# Reshaping a nanobody against a Roseibium protein

The nanobody covers a patch of β-strands and adjoining loops on a Tat pathway signal sequence domain protein from Roseibium. This surface mixes methionine, valine and phenylalanine side chains with charged and polar ones.

Target sequence, possibly one domain of the protein: MFLLLMSCLTAEAQDGRPADRFDLQLNRLSPSGQGCLMTFVVRNGLPARLEKSAFEMVIFNGEGLVERMTVFDFGALPAGKTVVRQFEMQNMACEGIGRILVNGAKACTGEGIAPDTCIDALTAESRAEVPFGS

Starting nanobody: EVQLVESGGGLVQPGGSLRLSCAASDYDISDDPVGWYRQAPGKGREFVAAISSSGRTLYADSVKGRFTISRDNSKNTVYLQMNSLRAEDTAVYYCAADSVGGRQHEYWGQGTQVTVSS

Folding the sequences together gives this model.
């Protein structure tokens, strides 16, 4: 049996998570009129401020069919900061959402930040009833 | 005022082709994903194809291989080339630009009718 676990050899931040990550958490889906208010908890674990961060998202319905492609713009994010961002999907009830996919980045900019950095560092998770991932 | 105007619909026989256009005014067609949707009589609106701001494309399984979405930024227009048309493709086709985050609303055209009939 290998004594060395890969997790024991990884660099870790002070909070026990891997360093240099961009964390997106789908936190809550809340009905809002005829639409759905989506709440995200976002952590910029990268070593630099992001001036722009935005992702293209694909929304699937409960039958697993593509329903919509759109952009969620998380904006400027100071290094190490966790923020809450909310997005309202108009004309799409929360009950009609089966899954959300991060399809790519629209924007990922900052001092010393390469365009692919946000996608490469992305950790996506859901605490809502809808799966969220890349 | 932002406007999206669809054109190019019509009556066509099965196996035929049509090219739909979605021309934008007061809106840069490259700013957000643009999608084509369709609604057949008595049915809900369904996704057909989308092109991202970066040019990535996505298709519904029912049209993949037959339809092609493209964008011409110099004409501020998105196209849907529809080949090998079938009776089940009969619908009103809409284009939409989807801007999220509470800063802009969805923009929809008024639609163009496509009828596939012998």

All structures and changes in binding described here are predictions, not measurements. Numbering is sequential along each chain. Every swap is made in the nanobody, and each step starts from the baseline, the best design so far.

## Step 1

Pro33 rests on target Met69, Thr70 and Val71. Ser53 hydrogen-bonds to target Glu56 and touches Lys106, while Arg56 bonds to the backbone of target Asn103. What follows from Pro33→Met, Ser53→Thr and Arg56→Trp together?

Result: A large predicted loss, with no reliable placement of the nanobody. Added bulk or lost polar bonds could be responsible, but no single swap can be blamed.

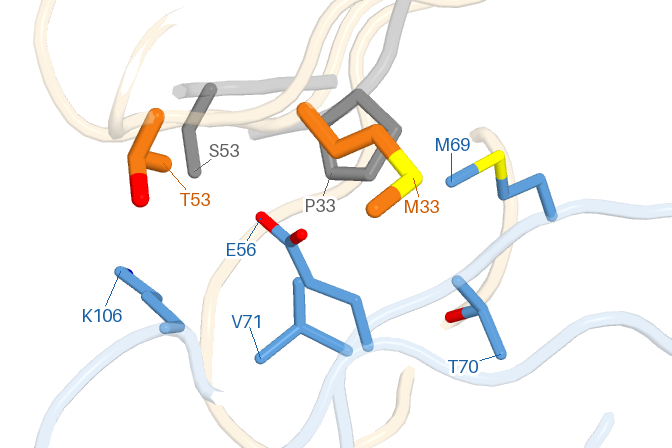
Pro33→Met and Ser53→Thr near target Glu56, Met69 and Lys106, with old side chains gray, new ones orange and target residues blue. Throughout, dashed lines are the polar contacts of just the one model drawn; the text follows the consensus of the predictions, so the two can differ.

## Step 2

Leu58 in CDR2 lies against target Val58, Val66 and Met69. How does Leu58→Gly fare?

Result: It ranks far worse, and its position on the target is uncertain. Glycine probably leaves this hydrophobic patch uncovered.

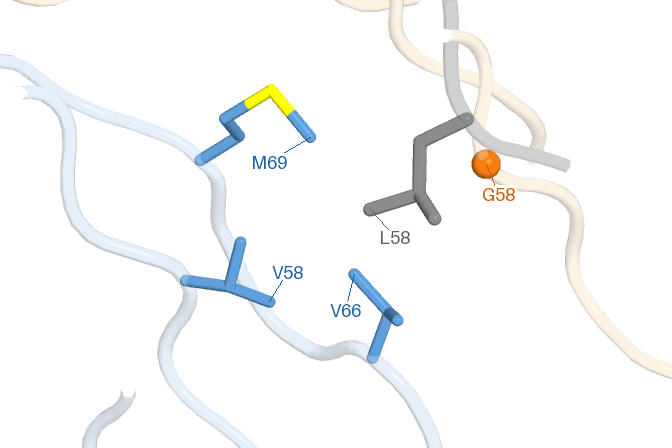
Leu58→Gly beside target Val58, Val66 and Met69.

## Step 3

Asp31 in CDR1 hydrogen-bonds through its backbone to target Lys106. What does Asp31→Gln do?

Result: The swap is predicted to be harmless but no improvement, so Asp31 stays. Glutamine keeps the backbone bond, which may explain the tolerance, though some contacts shift elsewhere.

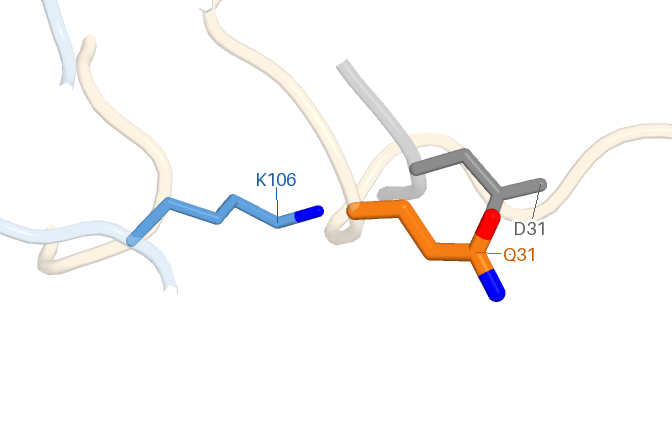
Asp31→Gln beside target Lys106.

## Step 4

Asp31 bonds to target Lys106, Ser53 bonds to target Glu56, and Leu58 covers the hydrophobic patch. How does the combination Asp31→Asn, Ser53→Asp and Leu58→Tyr compare?

Result: It ranks worse and yields no dependable structure. Aspartate may repel target Glu56, or tyrosine may fit the patch poorly; their effects cannot be separated.

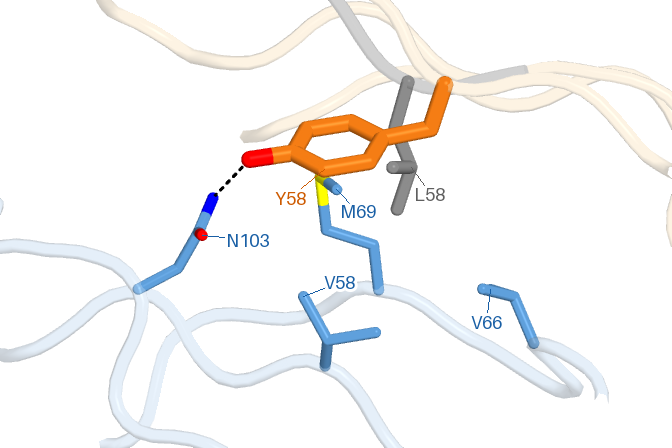
Leu58→Tyr among target Val58, Val66, Met69 and Asn103.

## Step 5

Ser52 in CDR2 only grazes target Glu56 and Met69. What is the effect of Ser52→Arg?

Result: It is predicted to diminish binding sharply, leaving the contacts unresolved. Despite the nearby negative charge, there may be too little room for arginine.

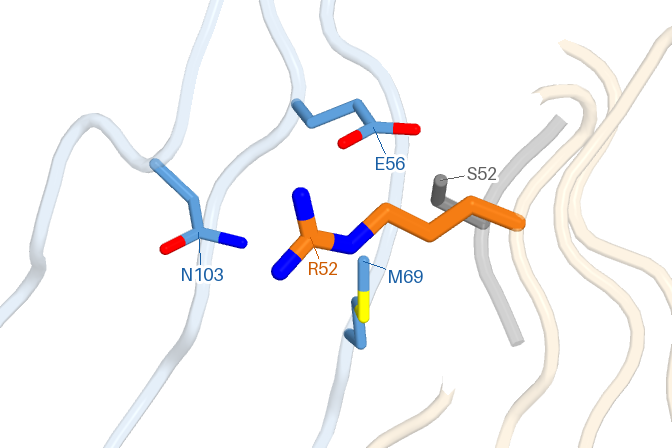
Ser52→Arg near target Glu56, Met69 and Asn103.

## Step 6

Val100 in CDR3 contacts target Thr70, Phe72, Phe87 and Met89. Asp31 still bonds to target Lys106, and Leu58 covers its patch. What happens with Asp31→Ser, Leu58→Val and Val100→Ile?

Result: A predicted loss, without a trustworthy model of the complex. The shorter valine might reach the patch less well, although either accompanying swap could contribute.

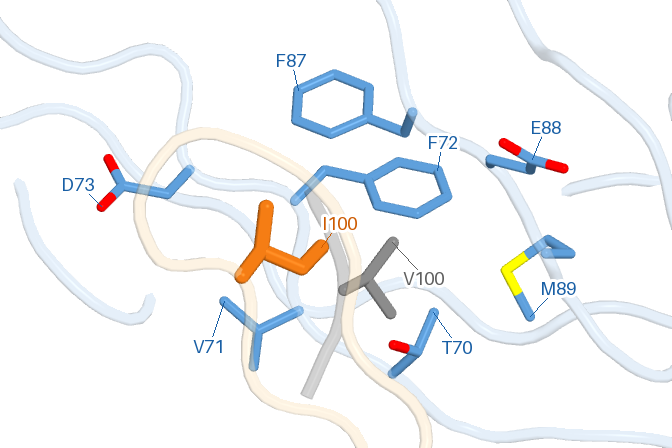
Val100→Ile near target Thr70, Phe72, Phe87 and Met89.

## Step 7

Gly102 in CDR3 has no consistent contact with the target. Where does Gly102→Pro rank?

Result: It ranks better and becomes the baseline. Proline settles against target Asp73, and the nanobody's Val100 gains a backbone-to-backbone hydrogen bond with that residue. Nanobody Asp98 and Val100 lose their packing against target Thr70. Replacing a flexible glycine may steady the loop in a useful shape.

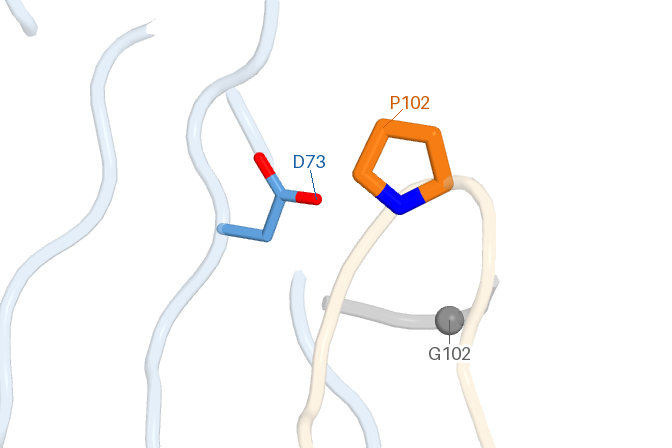
Gly102→Pro beside target Asp73, with the old nanobody overlaid on the new pose.

## Step 8

Neighbouring Gly101 lightly brushes target Asp73 and Phe87. What does Gly101→Asp change?

Result: This swap is predicted to be very harmful, and no clear binding arrangement emerges. The new carboxylate may repel target Asp73, or the loop may need glycine's small size and flexibility here.

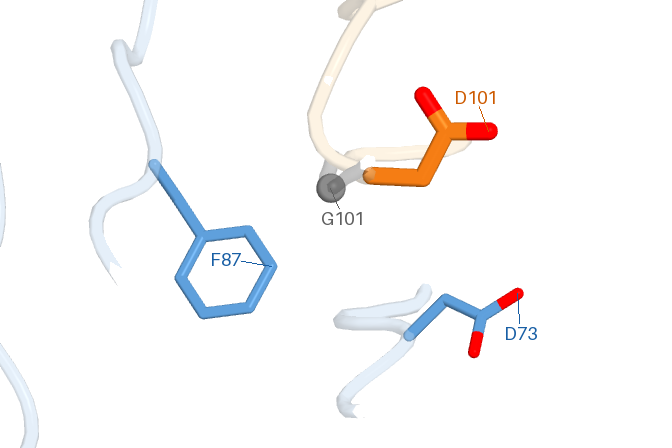
Gly101→Asp near target Asp73 and Phe87.

## Step 9

Ser52 and Ser54 both skim target Glu56. In CDR3, Glu106 forms a salt bridge with target Arg68 and a hydrogen bond with target Asn91. What comes of Ser52→Tyr, Ser54→Asn and Glu106→Asn?

Result: The design ranks far worse and cannot be placed with confidence. Crowding at position 52 would fit the arginine result, but tyrosine is not tested alone.

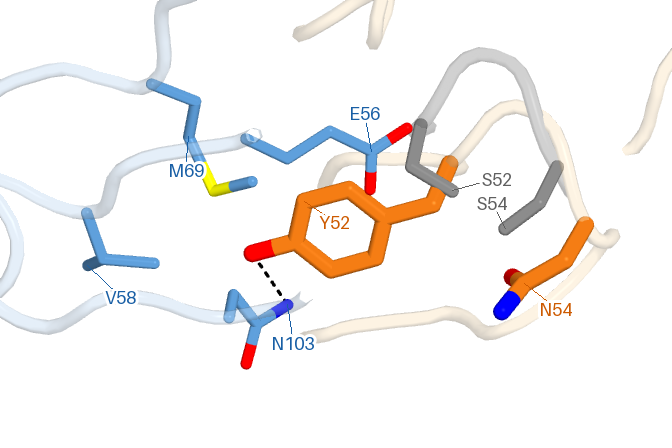
Ser52→Tyr and Ser54→Asn near target Glu56, Val58, Met69 and Asn103.

## Step 10

Pro33 in CDR1 now touches target Glu56, Met69, Thr70 and Val71. In CDR3, His105 has no lasting contact, while Glu106 holds target Arg68 and Asn91. How do Pro33→Val, His105→Lys and Glu106→Asn perform?

Result: A large predicted gain, and all three enter the baseline. Val33 sits on target Met69 and Thr70, and Lys105 just reaches target Gln90. Asn106 gives up the salt bridge but nestles against target Arg68, Gln90 and Asn91, hydrogen-bonding to the last two.

Elsewhere, framework Tyr37 bonds to the backbone of target Glu67, and nanobody Ser52 and Ser54 engage target Glu56. Ser53 loses its backbone bond to that glutamate, and nanobody Asp31 and Asp32 lose bonds to target Lys106. The interface seems to settle into a better fit, with credit belonging to the set. Asn106 alone is therefore unlikely to explain step 9.

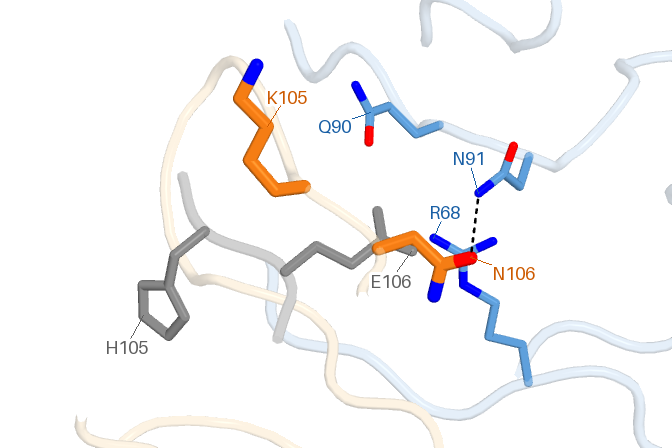
Glu106→Asn and His105→Lys near target Arg68, Gln90 and Asn91.

## Step 11

Ser52 now presses against target Glu56 and hydrogen-bonds to it. What does Ser52→Lys bring?

Result: Predicted binding diminishes greatly, and the geometry becomes uncertain. As with arginine, a complementary charge apparently cannot make up for excess length where a small hydroxyl fits.

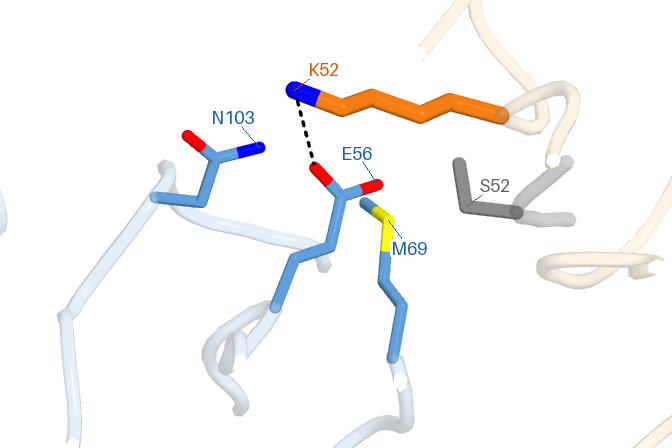
Ser52→Lys near target Glu56, Met69 and Asn103.

## Step 12

In this baseline, Pro102 shares a backbone hydrogen bond with target Glu88. How does Pro102→Lys compare?

Result: It ranks about the same, so proline stays. The backbone bond persists, and nanobody Gln104 gains contact with target Met89. The gain in step 7 may thus owe more to removing glycine than to proline's ring.

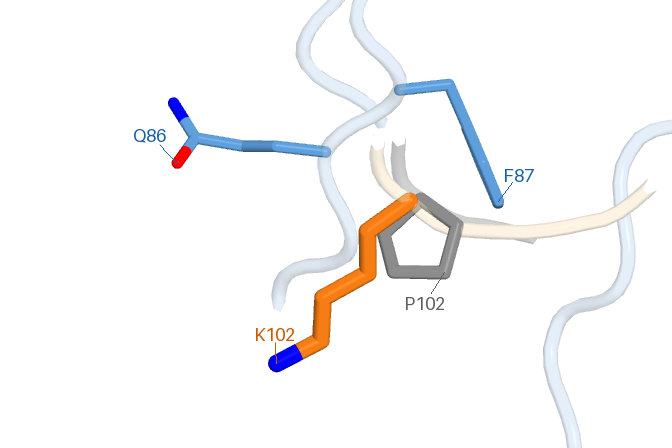
Pro102→Lys near target Gln86 and Phe87.

## Step 13

Gln104 in CDR3 hydrogen-bonds to target Thr70 and the backbone of Val71, and leans on Phe72. Its own backbone pairs with target Glu88 and Gln90. What is the effect of Gln104→Ile?

Result: The swap is predicted to boost binding and joins the baseline. Isoleucine keeps the backbone pairing and lies against target Phe72, Phe87 and Met89. Covering this hydrophobic cluster probably outweighs the lost side-chain hydrogen bonds.

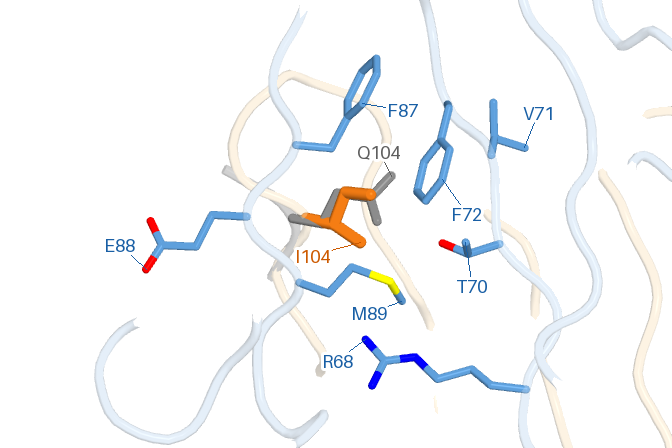
Gln104→Ile among target Thr70, Val71, Phe72, Phe87 and Met89.

## Step 14

Asn106 fits against target Arg68 and hydrogen-bonds to target Gln90 and Asn91. What happens with Asn106→Tyr?

Result: A large predicted loss. Tyrosine touches and hydrogen-bonds to target Arg68 but loses Gln90 and Asn91, although nanobody Lys105 now rests on that glutamine. The ring is probably too large for the polar niche that asparagine fills.

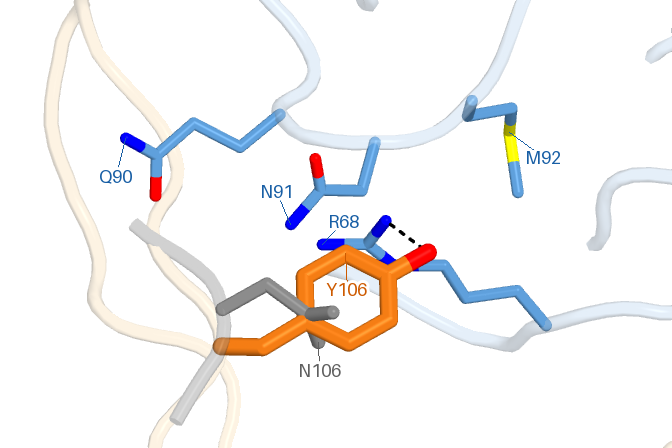
Asn106→Tyr near target Arg68, Gln90 and Asn91.

## Step 15

Ser52 hydrogen-bonds to target Glu56. Nanobody Arg56 forms a salt bridge with the same glutamate, touches target Gly104 and bonds to the backbone of target Ala105. Gly101 grazes target Phe87. How do Ser52→Tyr, Arg56→Tyr and Gly101→Val fare?

Result: Together they rank far worse, with no credible arrangement of the complex. Crowding at 52, the lost charge at 56 and strain at 101 are all plausible causes.

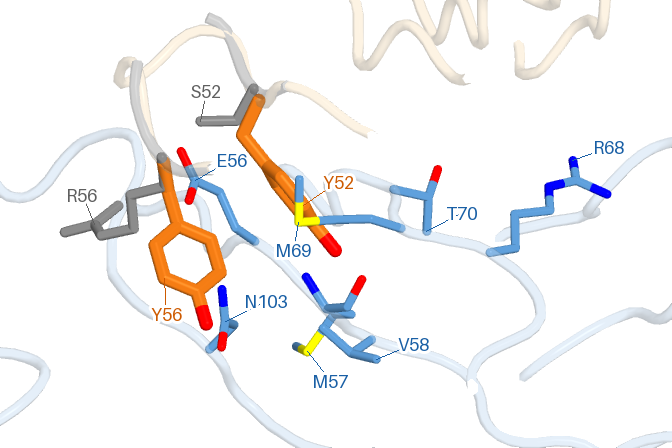
Ser52→Tyr and Arg56→Tyr near target Glu56, Met69 and Asn103, with the variant overlaid on the earlier design's pose.

## What this target wants

The best design comes from step 13 and ranks far better than the start. It carries Pro33→Val, Gly102→Pro, Gln104→Ile, His105→Lys and Glu106→Asn.

Final nanobody: EVQLVESGGGLVQPGGSLRLSCAASDYDISDDVVGWYRQAPGKGREFVAAISSSGRTLYADSVKGRFTISRDNSKNTVYLQMNSLRAEDTAVYYCAADSVGPRIKNYWGQGTQVTVSS

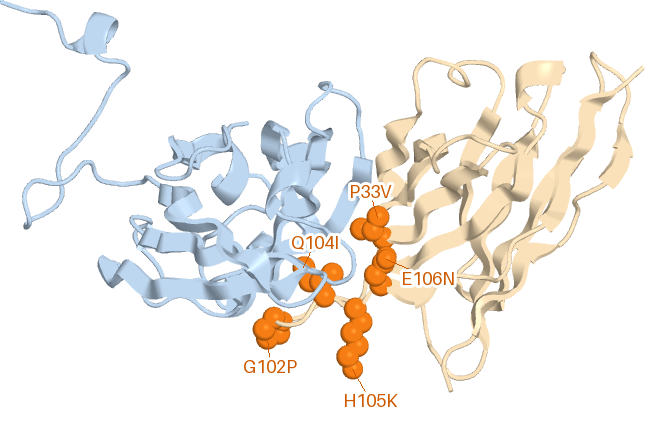
The final complex, with the target pale blue, the nanobody pale orange and the changed side chains as orange spheres.

The predictions favor a CDR3 whose backbone pairs with target Glu88 and Gln90. Nanobody position 104 suits a hydrophobic side chain over target Phe72, Phe87 and Met89, while 106 suits a compact polar one beside target Arg68, Gln90 and Asn91. Either proline or lysine serves at 102.

In the modelled complex, nanobody Val33, Phe47, Ala50 and Leu58 cover the surface around target Val66 and Met69, with leucine the preferred residue tried at 58. Nanobody Ser52, Ser54 and Arg56 surround target Glu56 with polar bonds. Nanobody Asp31, Asp98 and Arg103 add salt bridges to target Lys106, Arg68 and Glu88, respectively.

The predictions argue against large side chains at nanobody position 52, even positively charged ones, and against glycine at 58, aspartate at 101 and tyrosine at 106.